Interviewer: The target is phosphopantetheine adenylyltransferase from Porphyromonas cangingivalis: MTNNEQTSPKVGIYAGSFDPFTIGHVDIVQRALRLVDTLHIVIGVNPRKASFIPSDERLKTIQELYSDNPHIVVALNEGLTATYAKANGATVLIRGIRNVTDMEYERSMADIHLTHFGLDTILLFSSPELAGISSSVVRELATFGEDYSRYIP

The starting minibinder is: MITREYAPGERLILSLNADDEYVVGFVRTTERGPQPLAEFTFDRDGELLFYLNWGLPESEFDPILDAAERFLAENAERFR

Here is the predicted structure of the unmutated complex.
């Protein structure tokens, strides 16, 4: 396949803890794939504390979820996010957003990422029916011994 | 969004993200303009979940994370 410089593949990065990965994240991934050719789901690490799910287990689970999709790459990144982006030709950051309350932060960071790293930001609004679903909600339900299985893909 | 000057040309920026988690960005002004060096994400109890490193030197990680944690602790109630 010849590559056209005006239609070069668009590579996006969707970063987070994904602890756990939820149906809300699934929705964002599906929508991001309408906008980029390849999406890197990049799992961040916490060097100071045990996670809800160990990072290697999170990686394996998410990789398995998307094993039949050649447009998705799942990775742990223990190094610089900018280095990861450059090494993989990423031009877009995907960020999920549920409401406008903290849009000011996302706008500020998007401007800085664009200026310094040449990375545009796409903000994707959660579907209304999924807006109440988050890793934090799942972890909270687990703390109380509640069934959270309907929120996990 | 709440902003605090950490040092001349350096800011901490506190907000919430789509997962209803606290985020604290650390930004340093360089000759090329403001550079985001790190984004720390905390749960509702103020415990670090993960961070994205954009260029924070290793020697600066602990003091900057400690500053982000203090900044969050001092201001978390303003988001409840």
């Amino acid at each position: 396949m010849t590559n056209n410089e005006q239609t070069s593949p668009k590579v996006g990065i969707y970063a987070g803890s994904f602890d756990p990965f939820t149906i809300g994240h699934v929705d964002i991934v599906q929508r991001a794939l309408r906008l980029v050719d390849t999406l890197h789901i990049v799992i961040g690490v916490n060097p100071r504390k045990a996670s809800f799910i160990p990072s290697d287990e999170r990686l394996k689970t998410i990789q398995e979820l998307y094993s039949d999709n050649p447009h998705i790459v799942v990775a742990l990144n223990e190094g610089l996010t900018a280095t990861y982006a450059k090494a993989n030709g990423a031009t877009v950051l995907i960020r999920g957003i549920r409401n406008v309350t903290d849009m000011e932060y996302e706008r500020s960071m998007a401007d800085i990422h664009l200026t310094h790293f040449g990375l545009d930001t796409i903000l994707l609004f959660s579907s209304p029916e999924l807006a109440g679903i988050s890793s934090s909600v799942v972890r909270e339900l687990a703390t109380f011994g509640e069934d959270y299985s309907r929120y996990i893909p | 969004m709440i902003t605090r000057e950490y040092a001349p040309g350096e800011r901490l920026i506190l907000s919430l993200n789509a997962d209803d988690e606290y985020v604290v960005g650390f930004v340093r002004t360089t000759e090329r303009g403001p550079q985001p060096l790190a984004e720390f994400t905390f749960d509702r109890d103020g415990e670090l979940l993960f961070y994205l490193n954009w260029g924070l030197p290793e020697s600066e990680f602990d003091p900057i994370l400690d500053a982000a944690e203090r900044f969050l602790a001092e201001n978390a109630e303003r988001f409840r």

Designer: Every structure and effect on binding here is a computed prediction, not a measurement.

Interviewer: The first design makes D20E and Q35H. Binder Asp20 grazes target Arg98, and Gln35 hydrogen-bonds to target His116. For predicted binding, is this an upgrade or a downgrade?

Designer: Neither; a sideways move, so the start remains the incumbent, our best design so far. Glu20 forms a salt bridge with Arg98, while His35 trades the hydrogen bond for added contact with target Phe117. Gains and losses may cancel.

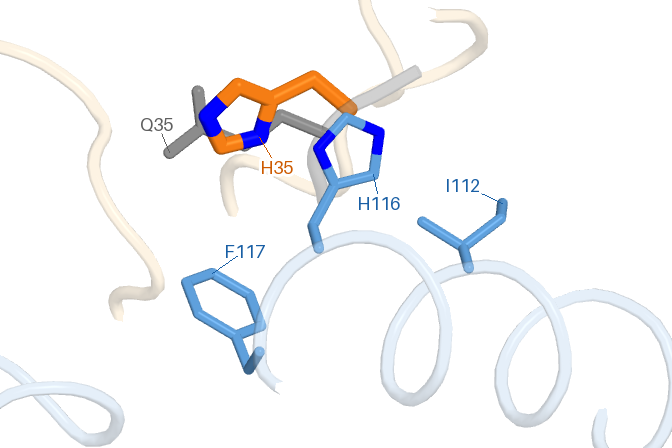
Q35H near target His116 and Phe117, with the old side chain gray, the new one orange and target residues blue. In every panel, a dashed line is a polar contact in that particular model; the text counts only contacts that most of the models share.

Interviewer: Binder Ser15 rests on target Tyr105, which Gly25 only brushes. True or false: S15L with G25M would boost predicted affinity.

Designer: False; it falls sharply, and both edits are dropped. The model cannot place this binder with confidence. Two larger side chains may crowd Tyr105, though either could be responsible.

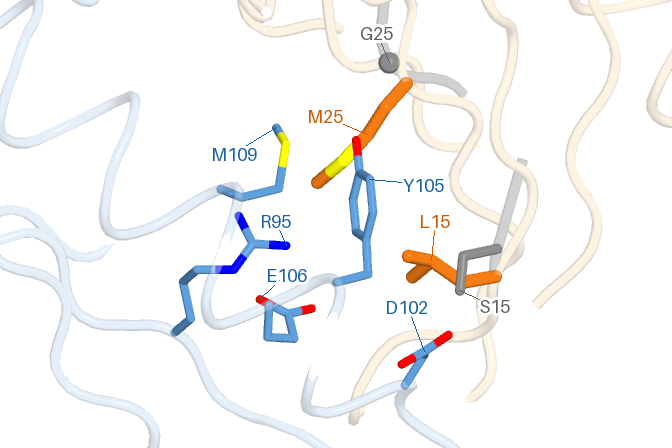
S15L and G25M with target Asp102, Tyr105 and Met109.

Interviewer: Binder Met1 lies against target Glu104 and Tyr105, and Asp19 hydrogen-bonds to target His25. Should I expect M1F with D19Q to leave binding intact, or change it?

Designer: Expect a change for the worse, so the incumbent stays. Phe1 keeps the same partners, but Gln19 loses the bond to His25. That spot may prefer a short, charged acceptor, although the edits aren't separated.

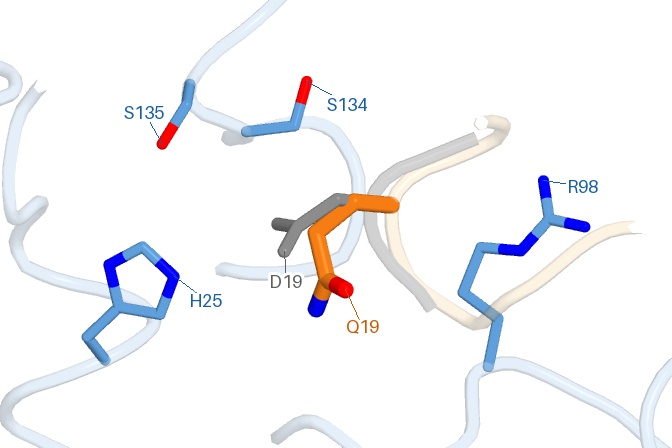
D19Q beside target His25, Ser134 and Ser135.

Interviewer: Binder Ser15 touches target Tyr105, and Glu47 pairs with target Lys49. Does S15N with E47Y leave binding intact?

Designer: Yes, essentially untouched in the prediction, and neither edit is kept. Asn15 stays on Tyr105 and hydrogen-bonds to the backbone of target Thr101. Tyr47 leans on Lys49 without the charge pairing. A modest, neutral polar residue seems acceptable at 15.

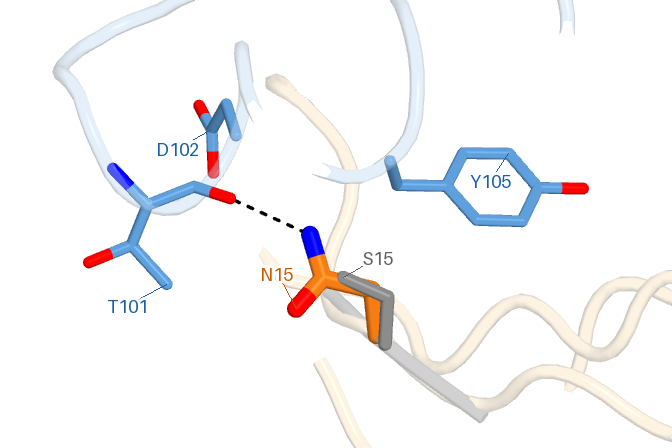
S15N among target Thr101, Asp102 and Tyr105.

Interviewer: Binder Ala18, in a loop, sits on target Gly96 and Ile97, while Leu52, on a strand, meets target Ala15. What verdict would you give A18W with L52H?

Designer: Unfavourable; predicted binding goes down, and we discard them. Trp18 extends to target His25 and Arg98, but His52 hardly reaches Ala15. Lost hydrophobic packing at 52 could be the cost, as could the bulk at 18.

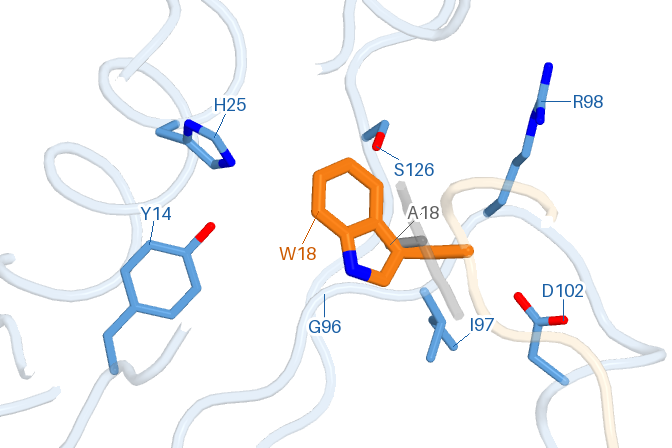
A18W with target His25, Gly96, Ile97 and Arg98.

Interviewer: Now A18M with P34Y. Binder Ala18 again starts on target Gly96 and Ile97, and Pro34 touches target Ile112. Upgrade or downgrade?

Designer: Neither, by the prediction, so the incumbent holds. Met18 reaches target Ile28 and Arg98 but leaves Ile97. Tyr34 keeps Ile112, and its backbone hydrogen-bonds to target His116. Methionine's flexibility may let it fit without adding much.

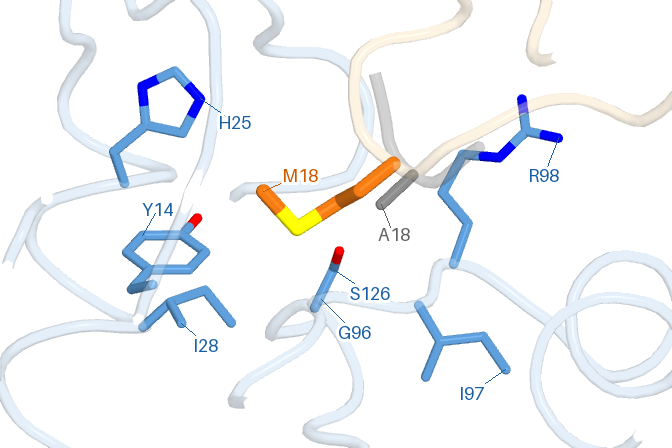
A18M with target Ile28, Gly96, Ile97 and Arg98.

Interviewer: Binder Leu16 skims target Asp102. Trp54 nestles among target Thr81, Ala82, Leu93, His113, Phe117 and Leu119. True or false: L16V with W54Y would raise predicted affinity.

Designer: False; it goes down, and both are set aside. Val16 remains marginal, while Tyr54 loses Ala82, Leu93 and Leu119. The smaller ring probably underfills this largely hydrophobic pocket, though the valine may contribute.

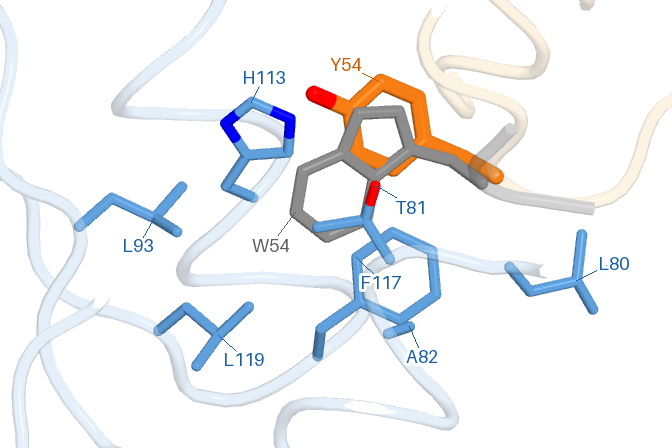
W54Y among target Thr81, Ala82, Leu93, His113, Phe117 and Leu119.

Interviewer: Binder Arg44 has no lasting target partner, and Leu49 lies along target Arg139. Should I expect R44Q with L49M to preserve binding, or change it?

Designer: Expect it intact, with no change of incumbent. Gln44 is equally unengaged, and Met49 still touches Arg139. Either greasy side chain can presumably cover the arginine's hydrocarbon stem.

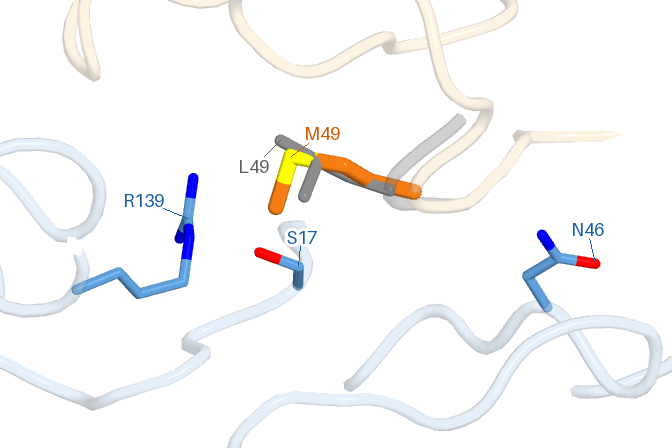
L49M near target Ser17, Asn46 and Arg139.

Interviewer: Next come G25A and F50S, both on strands. Binder Gly25 brushes target Tyr105, and Phe50 presses on target Gly16, Ser17 and Gly44. Does the pair leave binding intact?

Designer: Yes, and predicted binding improves greatly, making this the new incumbent. Ala25's methyl meets Tyr105 and target Met109. Ser50 hydrogen-bonds to Ser17, and binder Asp19 gains hydrogen bonds to target Ser135. The methyl may fill a gap while serine suits a polar, backbone-lined surface, but I can't divide the credit.

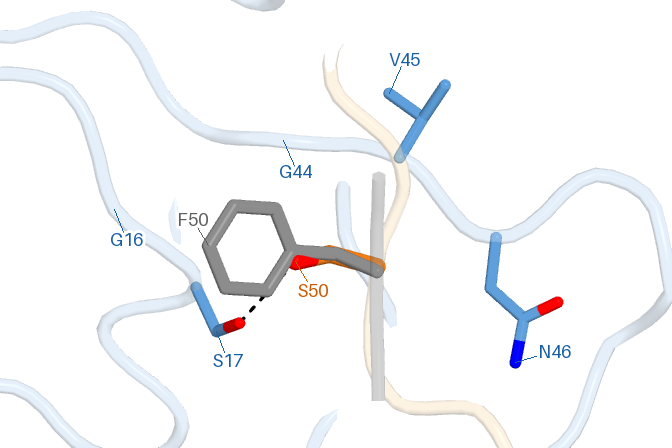
F50S with target Gly16, Ser17 and Gly44.

Interviewer: Binder Ser15 contacts target Tyr105, and Ser50 now bonds to target Ser17. What is your verdict on S15E with S50F?

Designer: Unfavourable; predicted binding drops steeply, so both serines stay. Glu15 puts a negative charge near target Asp102. Phe50 regains its old packing without the hydrogen bond, and binder Asp19 loses target Ser135. Repulsion and the returning ring could both hurt, so this doesn't isolate position 50.

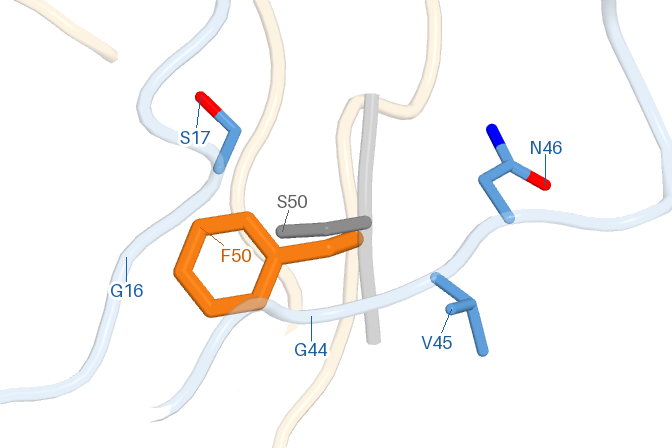
S50F beside target Gly16, Ser17 and Gly44.

Interviewer: Binder Asn17 makes a backbone hydrogen bond to target Arg98, and Pro36 touches target Ile112, His113 and Phe117. Is N17L with P36I an upgrade or a downgrade?

Designer: A sideways move in the model, and not adopted. Leu17 settles against target Asp102 and Tyr105, while binder Ala18 loses its packing. Ile36 holds Ile112 and His113 but not Phe117. This looks like contacts exchanged rather than added.

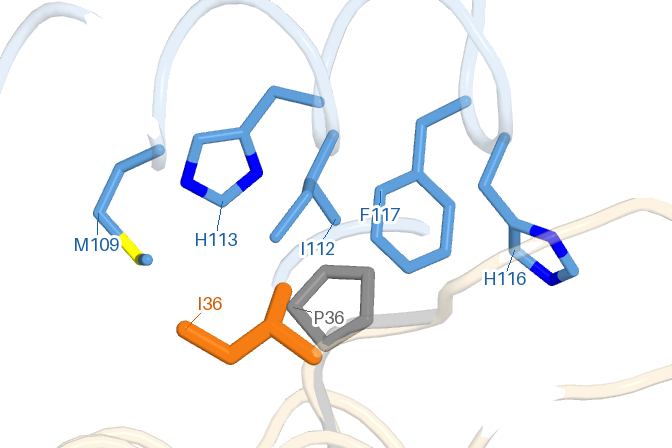
P36I with target Ile112, His113 and Phe117.

Interviewer: Binder Ala18 rests on target Gly96 and Ile97. Glu39 forms a salt bridge with target Arg95 and hydrogen-bonds to target Tyr105. True or false: A18S with E39K would boost predicted affinity.

Designer: False; it plunges, and the incumbent stands. No reliable bound arrangement emerges. My inference is that lysine replaces attraction to Arg95 with repulsion, though a more polar residue at 18 may also matter.

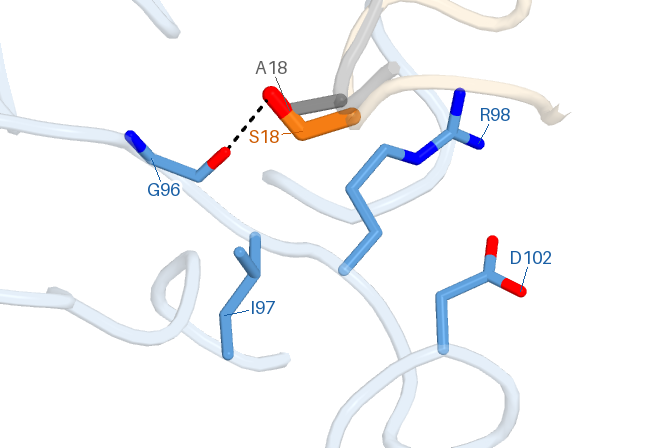
A18S near target Gly96, Ile97 and Arg98.

Interviewer: Take A18Y with W54S. Binder Ala18 has those same partners, and Trp54 occupies the pocket by target Leu93 and Phe117. Should I expect binding to hold, or change?

Designer: Expect a large change for the worse; neither edit survives. Tyr18 spreads to target His25, Ile28 and Ser126, but Ser54 touches only target Leu80. The salt bridges from binder Asp20 and Glu39 also vanish. An emptied pocket fits the earlier tyrosine result at 54, though bulk at 18 remains a suspect.

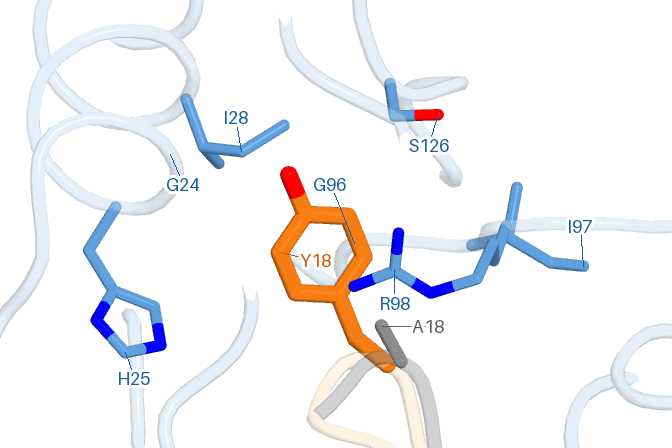
A18Y among target His25, Ile28, Gly96, Ile97 and Ser126.

Interviewer: Binder Pro36 sits against target Ile112, His113 and Phe117, while Ala38, on the same strand, has no consistent partner. Does P36A with A38I leave binding intact?

Designer: Yes, and it improves predicted binding, so this becomes the incumbent. Ala36 touches target Met109 instead, and Ile38 still makes no regular contact. The contacts don't explain the gain. Removing proline and adding a strand-favouring isoleucine might steady the sheet.

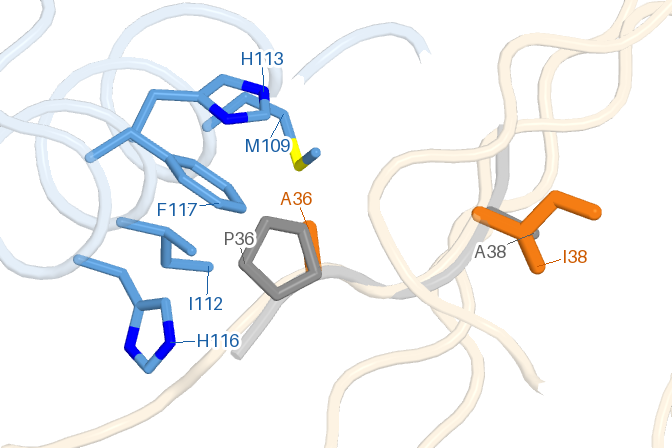
P36A and A38I with target Met109, Ile112, His113 and Phe117.

Interviewer: Binder Val27 contacts target Ile112, and Gln35 hydrogen-bonds to target His116. Your verdict on V27I with Q35A?

Designer: Neutral; predicted binding is flat, and we keep the incumbent. Ile27 stays on Ile112, and Ala35 touches His116 without the bond. As with histidine at 35, that bond appears dispensable, although new packing from binder Thr29 and Leu37 could compensate.

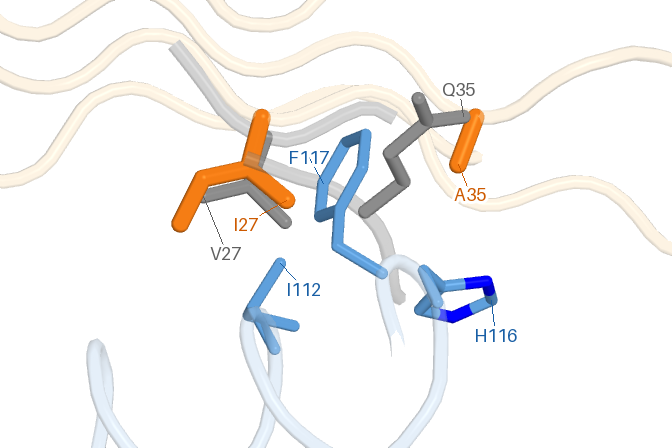
Q35A and V27I near target Ile112, His116 and Phe117, with the old binder laid onto the new pose.

Interviewer: Binder Tyr51 lies on target Pro47 and pairs backbones with target Val45. Gly55 grazes target Leu80. Is Y51W with G55F an upgrade or a downgrade?

Designer: Neither, as modelled, so they aren't carried forward. Trp51 covers Pro47 and target Asn46 but loses the backbone bond. Phe55 reaches Leu80 and target Phe117. The added aromatic surface may merely offset that loss.

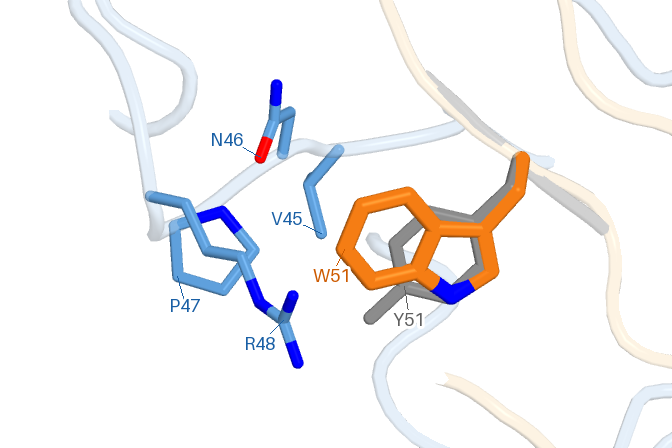
Y51W beside target Val45, Asn46 and Pro47.

Interviewer: Binder Asp43 just reaches target Arg139. Asn53 touches target Leu80 and pairs backbones with target Thr81. True or false: D43H with N53F would boost predicted affinity.

Designer: False; it goes down, and both are rejected. His43 leans on Arg139, and Phe53 keeps Leu80 and the backbone pairing. The contacts offer no clear explanation, though removing a negative charge near arginine might cost something.

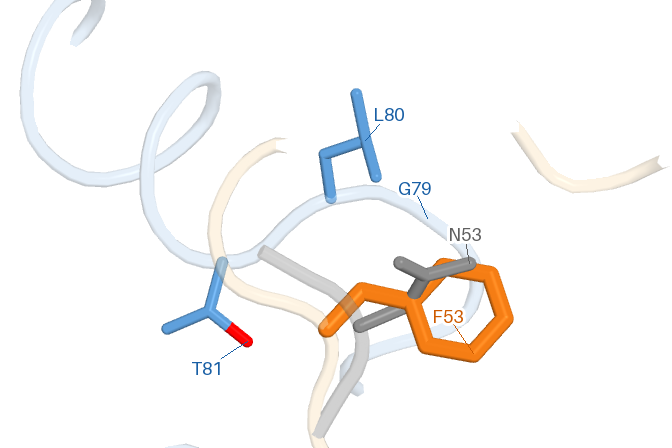
N53F with target Gly79, Leu80 and Thr81.

Interviewer: Which design comes out best overall?

Designer: The one carrying G25A, F50S, P36A and A38I. It has a confidently modelled interface and is predicted to bind far better than the start: MITREYAPGERLILSLNADDEYVVAFVRTTERGPQALIEFTFDRDGELLSYLNWGLPESEFDPILDAAERFLAENAERFR

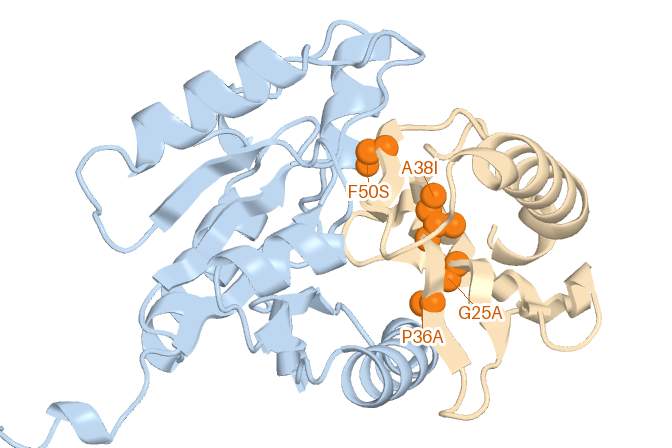
The final complex, with the target pale blue, the binder pale orange and side chains that differ from the start as orange spheres.

Interviewer: So what does this target want from a binder?

Designer: The predictions favor tryptophan at binder position 54, filling the pocket by target Leu93 and Phe117, and leucine at 52. They favor acidic residues at 19, facing target His25 and Ser135, and at 39, facing target Arg95, with other binder acids meeting target Arg48, Arg98 and Arg139. The strand through 51 and 53 pairs with the target's backbone.

Elsewhere they favor small residues: alanine at 25 against target Tyr105 and Met109, serine at 50 by target Ser17, and alanine at 36 alongside isoleucine at 38. Position 15 accepts serine or asparagine, and 18 accepts alanine or methionine.

They argue against shrinking 54, a positive charge at 39, a negative charge at 15, long hydrophobic residues at both 15 and 25, and possibly aromatics at 18. Since the edits come in pairs, each single-position preference remains an inference.